# Nanobody edits against hydroxymyristoyl-ACP dehydratase

Target, hydroxymyristoyl-ACP dehydratase from Pseudomonadota: MDDASCGSFLIAADHPCLPGHFPGRPVVPGVVLLDEALALLFATRPGARLGSLRSVRFRLPVLPGQRVEVRQRSGEGAAVQLACRHDDETVLTASVILA

Starting nanobody, numbered sequentially along the chain: DVQLVESGGGLVQAGGSLRLSCAASGFTFSSSFMYWGRQAPGKGREWVSGINGDGSKTAYASSVKGRFTISRDNAKNTLYLQMNNLKPEDTALYYCVKADANLFPFGEGQETDIYWGQGTQVTVSS

Modelled complex:
Amino acid sequence: MDDASCGSFLIAADHPCLPGHFPGRPVVPGVVLLDEALALLFATRPGARLGSLRSVRFRLPVLPGQRVEVRQRSGEGAAVQLACRHDDETVLTASVILA
Amino acid sequence: DVQLVESGGGLVQAGGSLRLSCAASGFTFSSSFMYWGRQAPGKGREWVSGINGDGSKTAYASSVKGRFTISRDNAKNTLYLQMNNLKPEDTALYYCVKADANLFPFGEGQETDIYWGQGTQVTVSS
Repeated sequence: MDDASCGSFLIAADHPCLPGHFPGRPVVPGVVLLDEALALLFATRPGARLGSLRSVRFRLPVLPGQRVEVRQRSGEGAAVQLACRHDDETVLTASVILA
Repeated sequence: DVQLVESGGGLVQAGGSLRLSCAASGFTFSSSFMYWGRQAPGKGREWVSGINGDGSKTAYASSVKGRFTISRDNAKNTLYLQMNNLKPEDTALYYCVKADANLFPFGEGQETDIYWGQGTQVTVSS
């Protein structure tokens, strides 16, 4: 198993990519989580380009201020399996199809 | 097959305006969540704005709110981004995004595939 860390990120409550409309208890939008996770993944893979994302599953909510660890492992073919974790619980999984 | 083709990019001076279009085909456009994202040179991808299927709900990154307006014309299967008061930091490749599910609220057990267009370049000179 070639499961490897890509690093971690934290979304601050004043992050410029968050919607300006956060009533009550803001949750980091899935699109923001994906953007940050992909940035870390591609930092480990110079020259790789995103084709598509498949089977994206949002398992647990992430709040601003919570640290998210990003991990990768080789999948079948050109796929890279991406997993995001907070406090050792999986919050997001996806199959990243490289171009 | 899902196809997303962006157009309307170009070179514009700071303070100017551009209107981007994304022509969509290969899926039921009116029931899909649509997004604009961007990627500046040497930087990661950044979402910009999103809109639900009938256009009744929109969302914007705080960095563009008040300057950009997302809209859609479901009769023409086209997504739009009106960009006003452009700044040099808006320089990026802009691409439209189709998702099967809403990417803003978290939905436990929610699963989606995500497709991107090739993008259209926007360059804002100072």

None of these binders has been made or tested, so all structures and binding effects are predictions.

## The end and middle of CDR3

Q: What happens when the binder's CDR3 takes Ile114 to Leu and Tyr115 to Arg?

A: The pair is predicted to impair binding severely. Ile114 lay against the target's Leu53 and Val56, and Tyr115 hydrogen-bonded to its Arg54. The variant has no reliable placement, perhaps partly because Arg115 would face another positive charge.

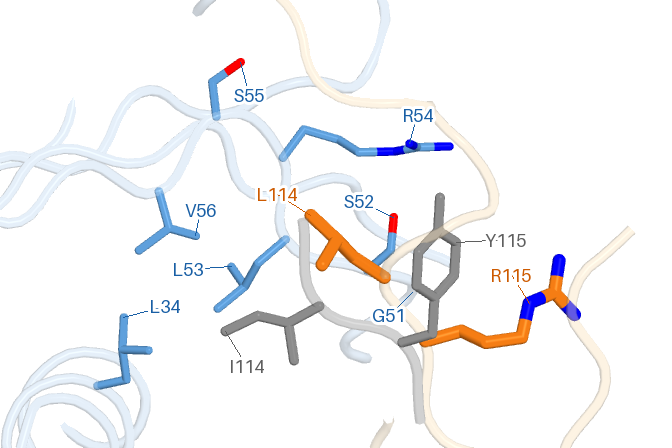
Ile114 to Leu and Tyr115 to Arg near target Leu53, Arg54 and Val56, overlaid on the earlier pose, with old side chains gray, new ones orange and the target blue. Dashes in these pictures mark polar contacts in a single prediction; the text counts only contacts that most of the models share.

Q: Again from the start, how do the binder's Glu108 to Ser and Tyr115 to Phe fare?

A: They are predicted to impair binding. Position 108 only grazes the target either way. Phe115 still rests on the target's Arg54 but, lacking a hydroxyl, loses the hydrogen bond. The binder's Leu103 also loses its backbone bond to target Val31.

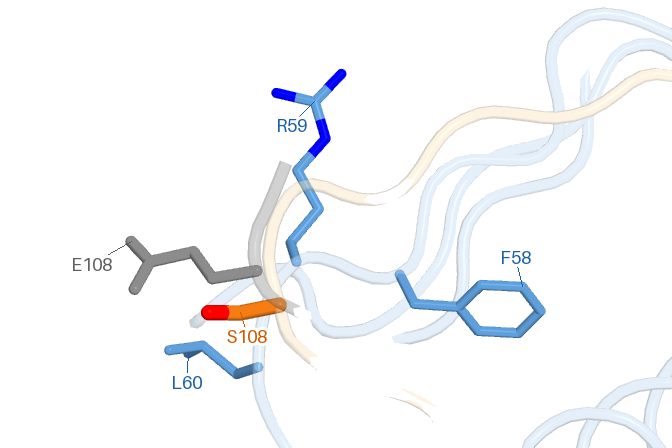
Glu108 to Ser beside target Phe58, Arg59 and Leu60.

Q: What about Phe106 to Tyr, Gly107 to Asn and Glu108 to Lys, midway along CDR3?

A: This set is predicted to improve binding and becomes the running best. Tyr106 keeps ring contacts with the target's Phe58 and Pro61 and adds a hydrogen bond to the Leu60 backbone. Asn107 and Lys108 make only glancing contact. The new bond may help, though no edit is isolated, and the binder's Asp113 loses its salt bridge to target Arg54.

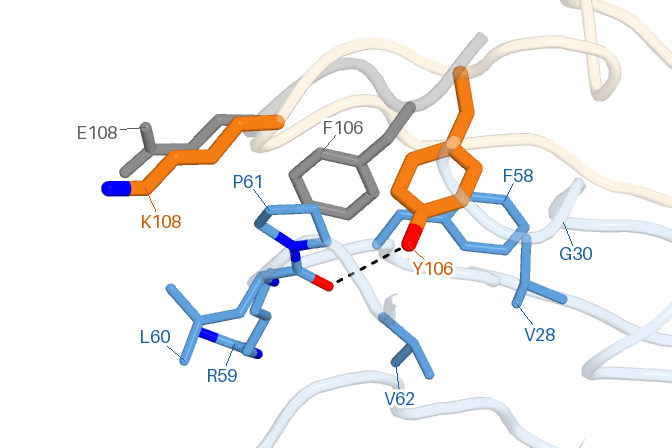
Phe106 to Tyr and Glu108 to Lys near target Phe58, Leu60 and Pro61.

## Around the target's Phe58 and Pro61

Q: The next round adds Lys57 to Asp in CDR2 and Ala101 to Ile in CDR3. What follows?

A: Binding is predicted to improve, and both edits join the running best. Binder position 57 has no lasting target contact in either form. Ile101 reaches the target's Phe58, which alanine did not, so added hydrophobic contact is a plausible reason.

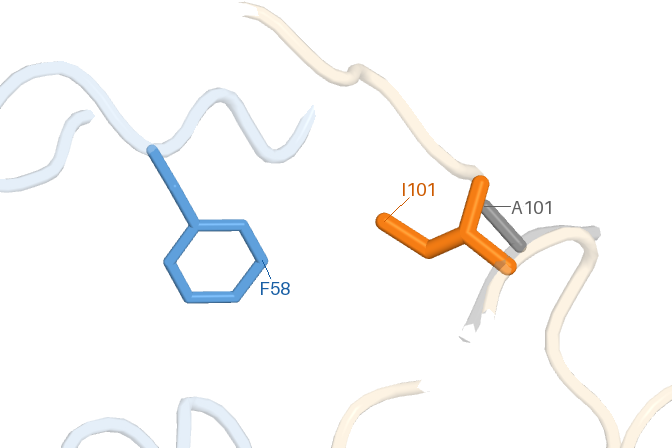
Ala101 to Ile beside target Phe58.

Q: What comes of the binder's Tyr106 to Phe with Asp113 to Tyr?

A: These edits are predicted to impair binding greatly, leaving no dependable pose. In the running best, Tyr106 now lies against the target's Val27, Leu60 and Pro61, while Asp113 sits by Arg54 and hydrogen-bonds to the Ser55 backbone. A bulky, neutral ring may fit poorly where that small acid was.

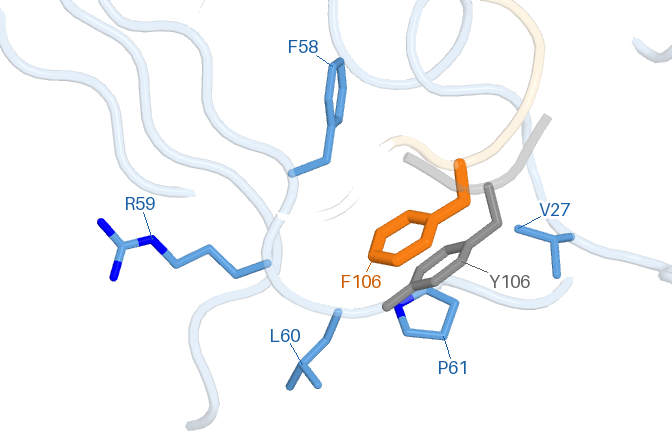
Tyr106 to Phe near target Val27, Leu60 and Pro61.

Q: And if the binder takes Pro105 to Ser, Tyr106 to Met and Asp113 to Pro?

A: The trio is predicted to impair binding sharply, and its position on the target becomes uncertain. Pro105 only brushed the target's Gly30. Methionine removes the ring at 106, and proline can offer neither Asp113's charge nor a backbone NH, so several causes are possible.

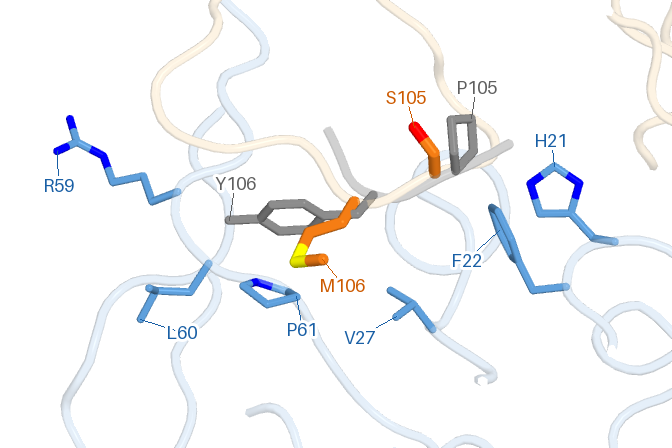
Tyr106 to Met and Pro105 to Ser near target Val27, Leu60 and Pro61.

## The contacts with Val31 and Leu53

Q: How does the running best respond to Leu103 to Tyr, Ile114 to Met and Tyr115 to Phe?

A: The combination is predicted to impair binding heavily, with no trustworthy pose. Leu103 sat against the target's Val31 and Phe58, its backbone bonded to Gly30 and Val31. Ile114 similarly combined side-chain contact with a backbone bond to target Leu53. Reshaping both may disturb these close fits.

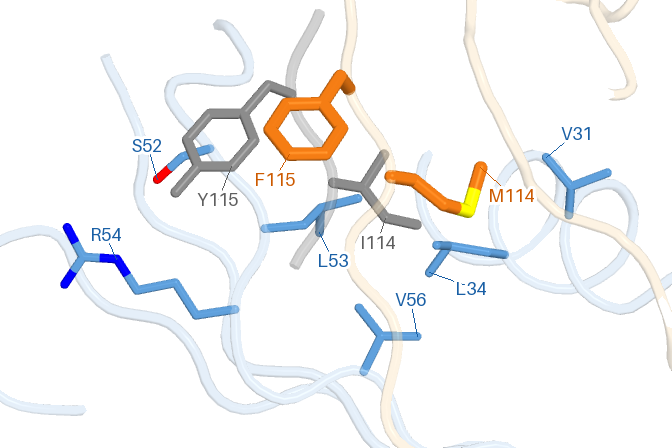
Ile114 to Met and Tyr115 to Phe near target Leu53, Arg54 and Val56.

Q: What do Leu103 to Ala, Phe104 to Trp and Tyr115 to Ile do to the binder?

A: They are predicted to impair binding severely, and the model cannot settle on a placement. Alanine is probably too short to replace leucine against the target's Val31 and Phe58. Position 104, which only skimmed target Pro29, grows bulkier, and 115 loses the ring that covered Ser52 and Arg54.

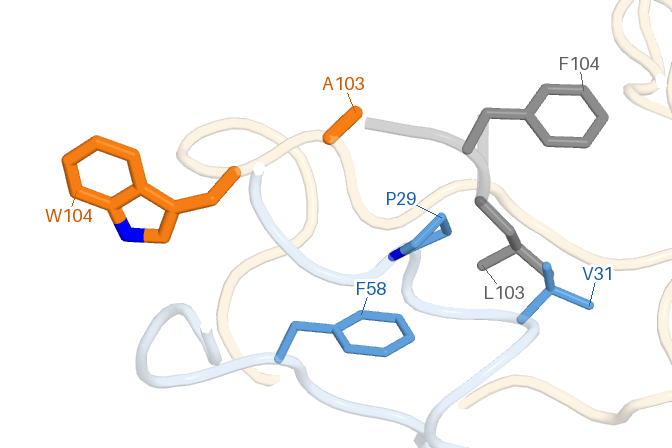
Phe104 to Trp and Leu103 to Ala near target Pro29, Val31 and Phe58, overlaid on the earlier pose.

Q: What is the effect of the binder's Phe104 to Leu with Tyr115 to Arg?

A: Binding is predicted to be greatly impaired, again without a credible pose. Phe104 had little contact to lose, which points toward Arg115 beside the target's Arg54. Both variants carrying Arg115 behave alike, though neither tests it alone.

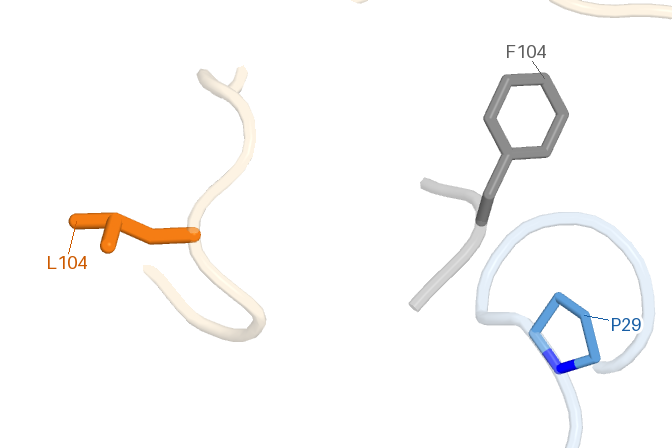
Phe104 to Leu beside target Pro29, overlaid on the earlier pose.

## CDR3 along the target's strand and loops

Q: Suppose the binder takes Ile101 to Ala, Tyr106 to Phe and Thr112 to Val?

A: This is predicted to impair binding. Ala101 gives up the contact with the target's Phe58, consistent with isoleucine being useful there. Phe106 lies along target residues 58 to 61, and Val112 keeps the backbone bond to Val56. Since Phe106 keeps a pose here, Asp113 to Tyr looks the likelier cause of the earlier lost pose.

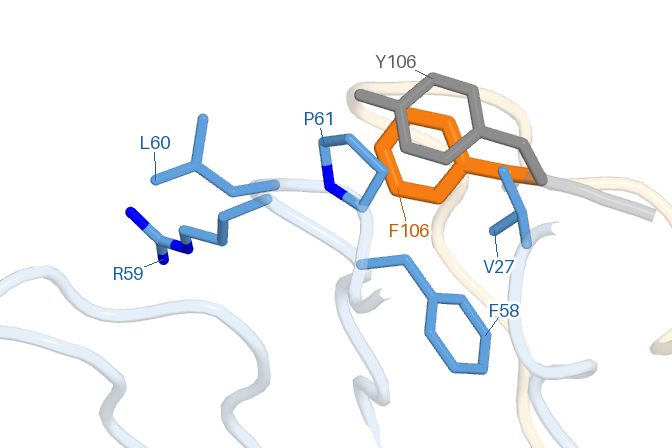
Tyr106 to Phe near target Phe58, Arg59, Leu60 and Pro61.

Q: How do Tyr106 to Val, Asn107 to Asp and Asp113 to Glu turn out for the binder?

A: Together they are predicted to impair binding by a wide margin. Val106 meets the target's Phe58 but misses Val27, Leu60 and Pro61, suggesting it is too small. Asp107, like asparagine, only grazes Phe58. Glu113 forms a salt bridge with target Arg54 but loses the bond to the Ser55 backbone.

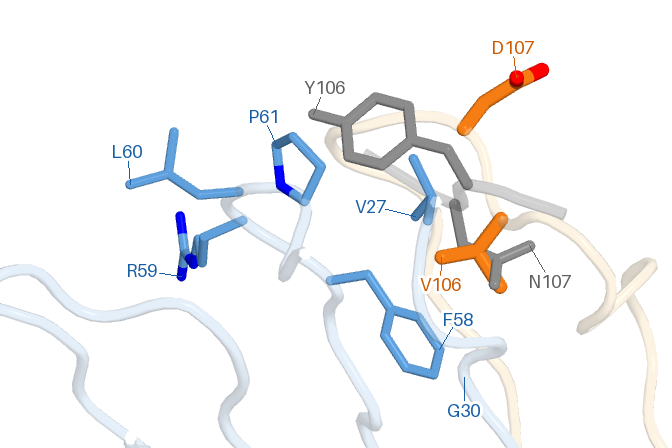
Tyr106 to Val and Asn107 to Asp near target Val27, Phe58 and Pro61.

Q: What results from the binder's Phe104 to Tyr and Tyr115 to Val?

A: The pair is predicted to impair binding. Tyr104 sits more firmly on the target's Pro29, but the short Val115 no longer reaches Ser52 or Arg54, which may outweigh that gain. The framework's Trp47 also loses contacts with target Cys17 and Pro19.

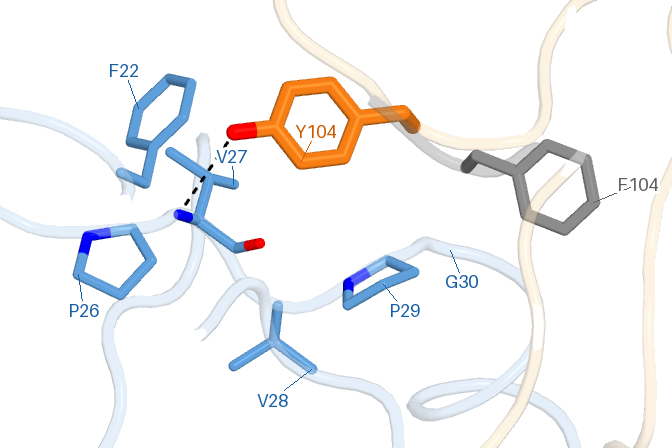
Phe104 to Tyr beside target Pro29.

Q: What about Gly109 to Ile and Ile114 to Tyr in the binder?

A: These are predicted to impair binding drastically, with no convincing pose. Both positions made backbone hydrogen bonds, 109 to the target's Phe58 and 114 to its Leu53. A branched side chain may not suit the glycine's backbone shape, and tyrosine may crowd the space by Leu53 and Val56.

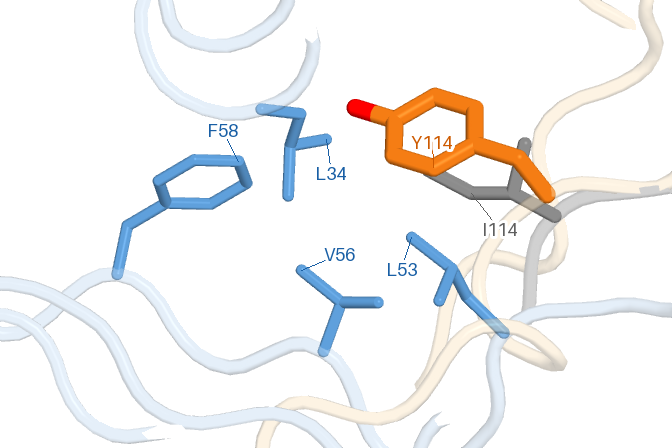
Ile114 to Tyr near target Leu53 and Val56, overlaid on the earlier pose.

## The Pro29 to Val31 patch and Arg57

Q: What follows from the binder's Phe104 to Met and Pro105 to Gly?

A: They are predicted to improve binding, and both enter the running best. Met104 nestles against the target's Pro29 and Val31, where phenylalanine only skimmed Pro29. Gly105 makes little contact but may let the loop adjust: Asn107 now hydrogen-bonds to the target's Gly30 backbone, and Lys108 reaches Pro61. Contacts from Tyr106 to Leu60 and the Glu111 hydrogen bond to Ser55 are lost.

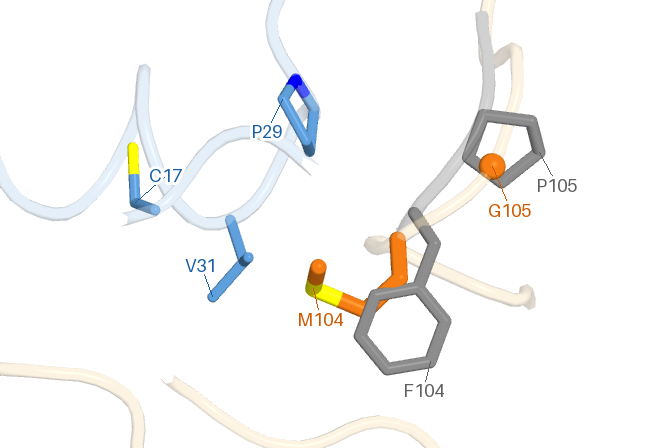
Phe104 to Met and Pro105 to Gly near target Pro29 and Val31.

Q: On that design, how do Leu103 to Trp and Gln110 to Arg fare?

A: Binding is predicted to be strongly impaired. Trp103 keeps its backbone bond to the target's Gly30 but loses Val31 and Phe58, possibly because it is too large. Arg110 loses the backbone bond to Phe58 and only brushes target Val56 and Arg57. The new contacts of Met104 and the Asn107 hydrogen bond also vanish.

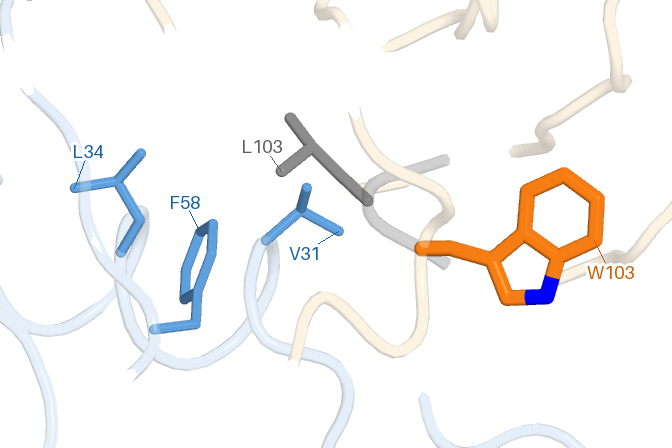
Leu103 to Trp near target Val31, Leu34 and Phe58.

Q: What happens with the binder's Glu111 to Trp and Thr112 to Leu?

A: The edits are predicted to impair binding severely, and no reliable pose emerges. Glu111 formed a salt bridge with the target's Arg57, which tryptophan cannot replace. Thr112 bonded through its backbone to target Val56, and leucine might disturb that pairing.

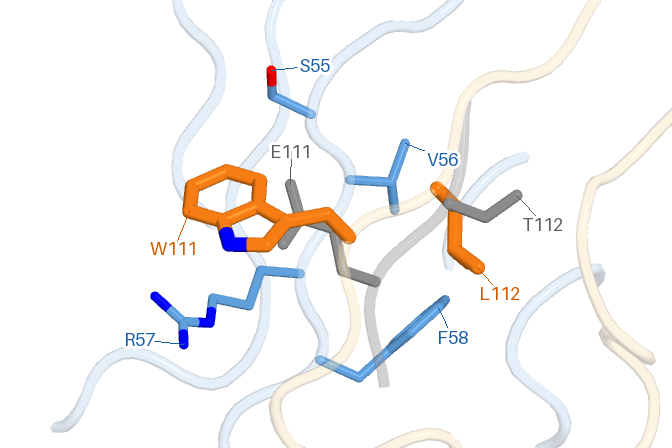
Glu111 to Trp and Thr112 to Leu along target Ser55 to Phe58.

Q: And the binder's Met104 to Gln with Asn107 to Thr?

A: They are predicted to impair binding greatly. Gln104 leaves the target's Pro29 and Val31 for faint contacts with His21, Pro23 and Val27, perhaps because an amide suits that nonpolar patch poorly. Thr107 loses the hydrogen bond to target Gly30, and Leu103 loses its backbone bonds to Gly30 and Val31.

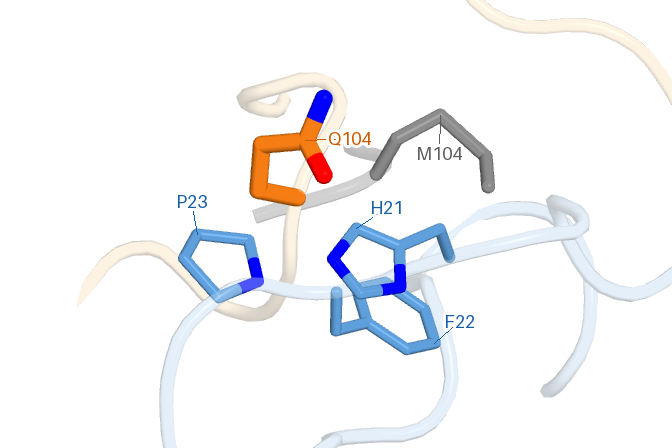
Met104 to Gln near target His21, Phe22 and Pro23, with the old binder overlaid on the new pose.

## The whole interface

The best design overall carries Lys57 to Asp, Ala101 to Ile, Phe104 to Met, Pro105 to Gly, Phe106 to Tyr, Gly107 to Asn and Glu108 to Lys. It is predicted to bind far better than the start, with a confidently modelled interface.

Final sequence: DVQLVESGGGLVQAGGSLRLSCAASGFTFSSSFMYWGRQAPGKGREWVSGINGDGSDTAYASSVKGRFTISRDNAKNTLYLQMNNLKPEDTALYYCVKADINLMGYNKGQETDIYWGQGTQVTVSS

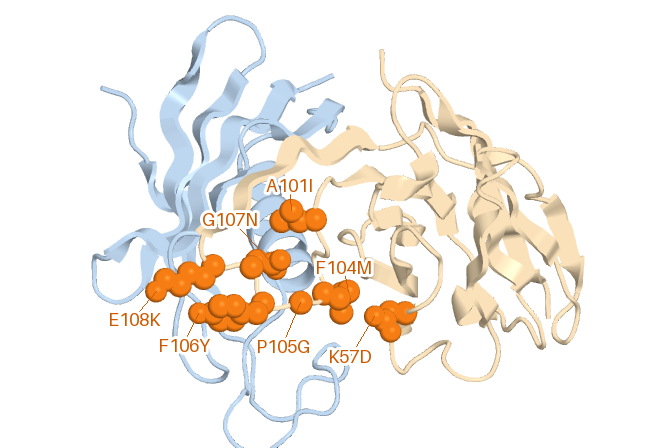
The final complex, with the target pale blue, the binder pale orange and side chains that differ from the start as orange spheres.

The predictions favor a CDR3 that pairs its backbone with the target's strand: binder Gly109 and Gln110 with Phe58, Thr112 with Val56, and Ile114 with Leu53. Along this stretch they favor an acid at 111 for target Arg57, aspartate at 113 and tyrosine at 115 beside Arg54, and isoleucine at 114. The framework's Trp47 and Trp116 add contacts with target Val31 and Leu53, respectively.

Around the target's Pro29, Val31 and Phe58, the predictions favor medium-sized nonpolar side chains: Ile101, Leu103 and Met104, accompanied by a flexible Gly105. They also favor an aromatic ring at 106 against target Val27 and Pro61, and Asn107 bonding to the Gly30 backbone.

They weigh against resizing 103, reshaping 114, putting arginine at 115, removing the ring at 106 or 115, and placing bulky groups at 109, 111 or 113. Because the edits came in groups, these preferences remain inferences.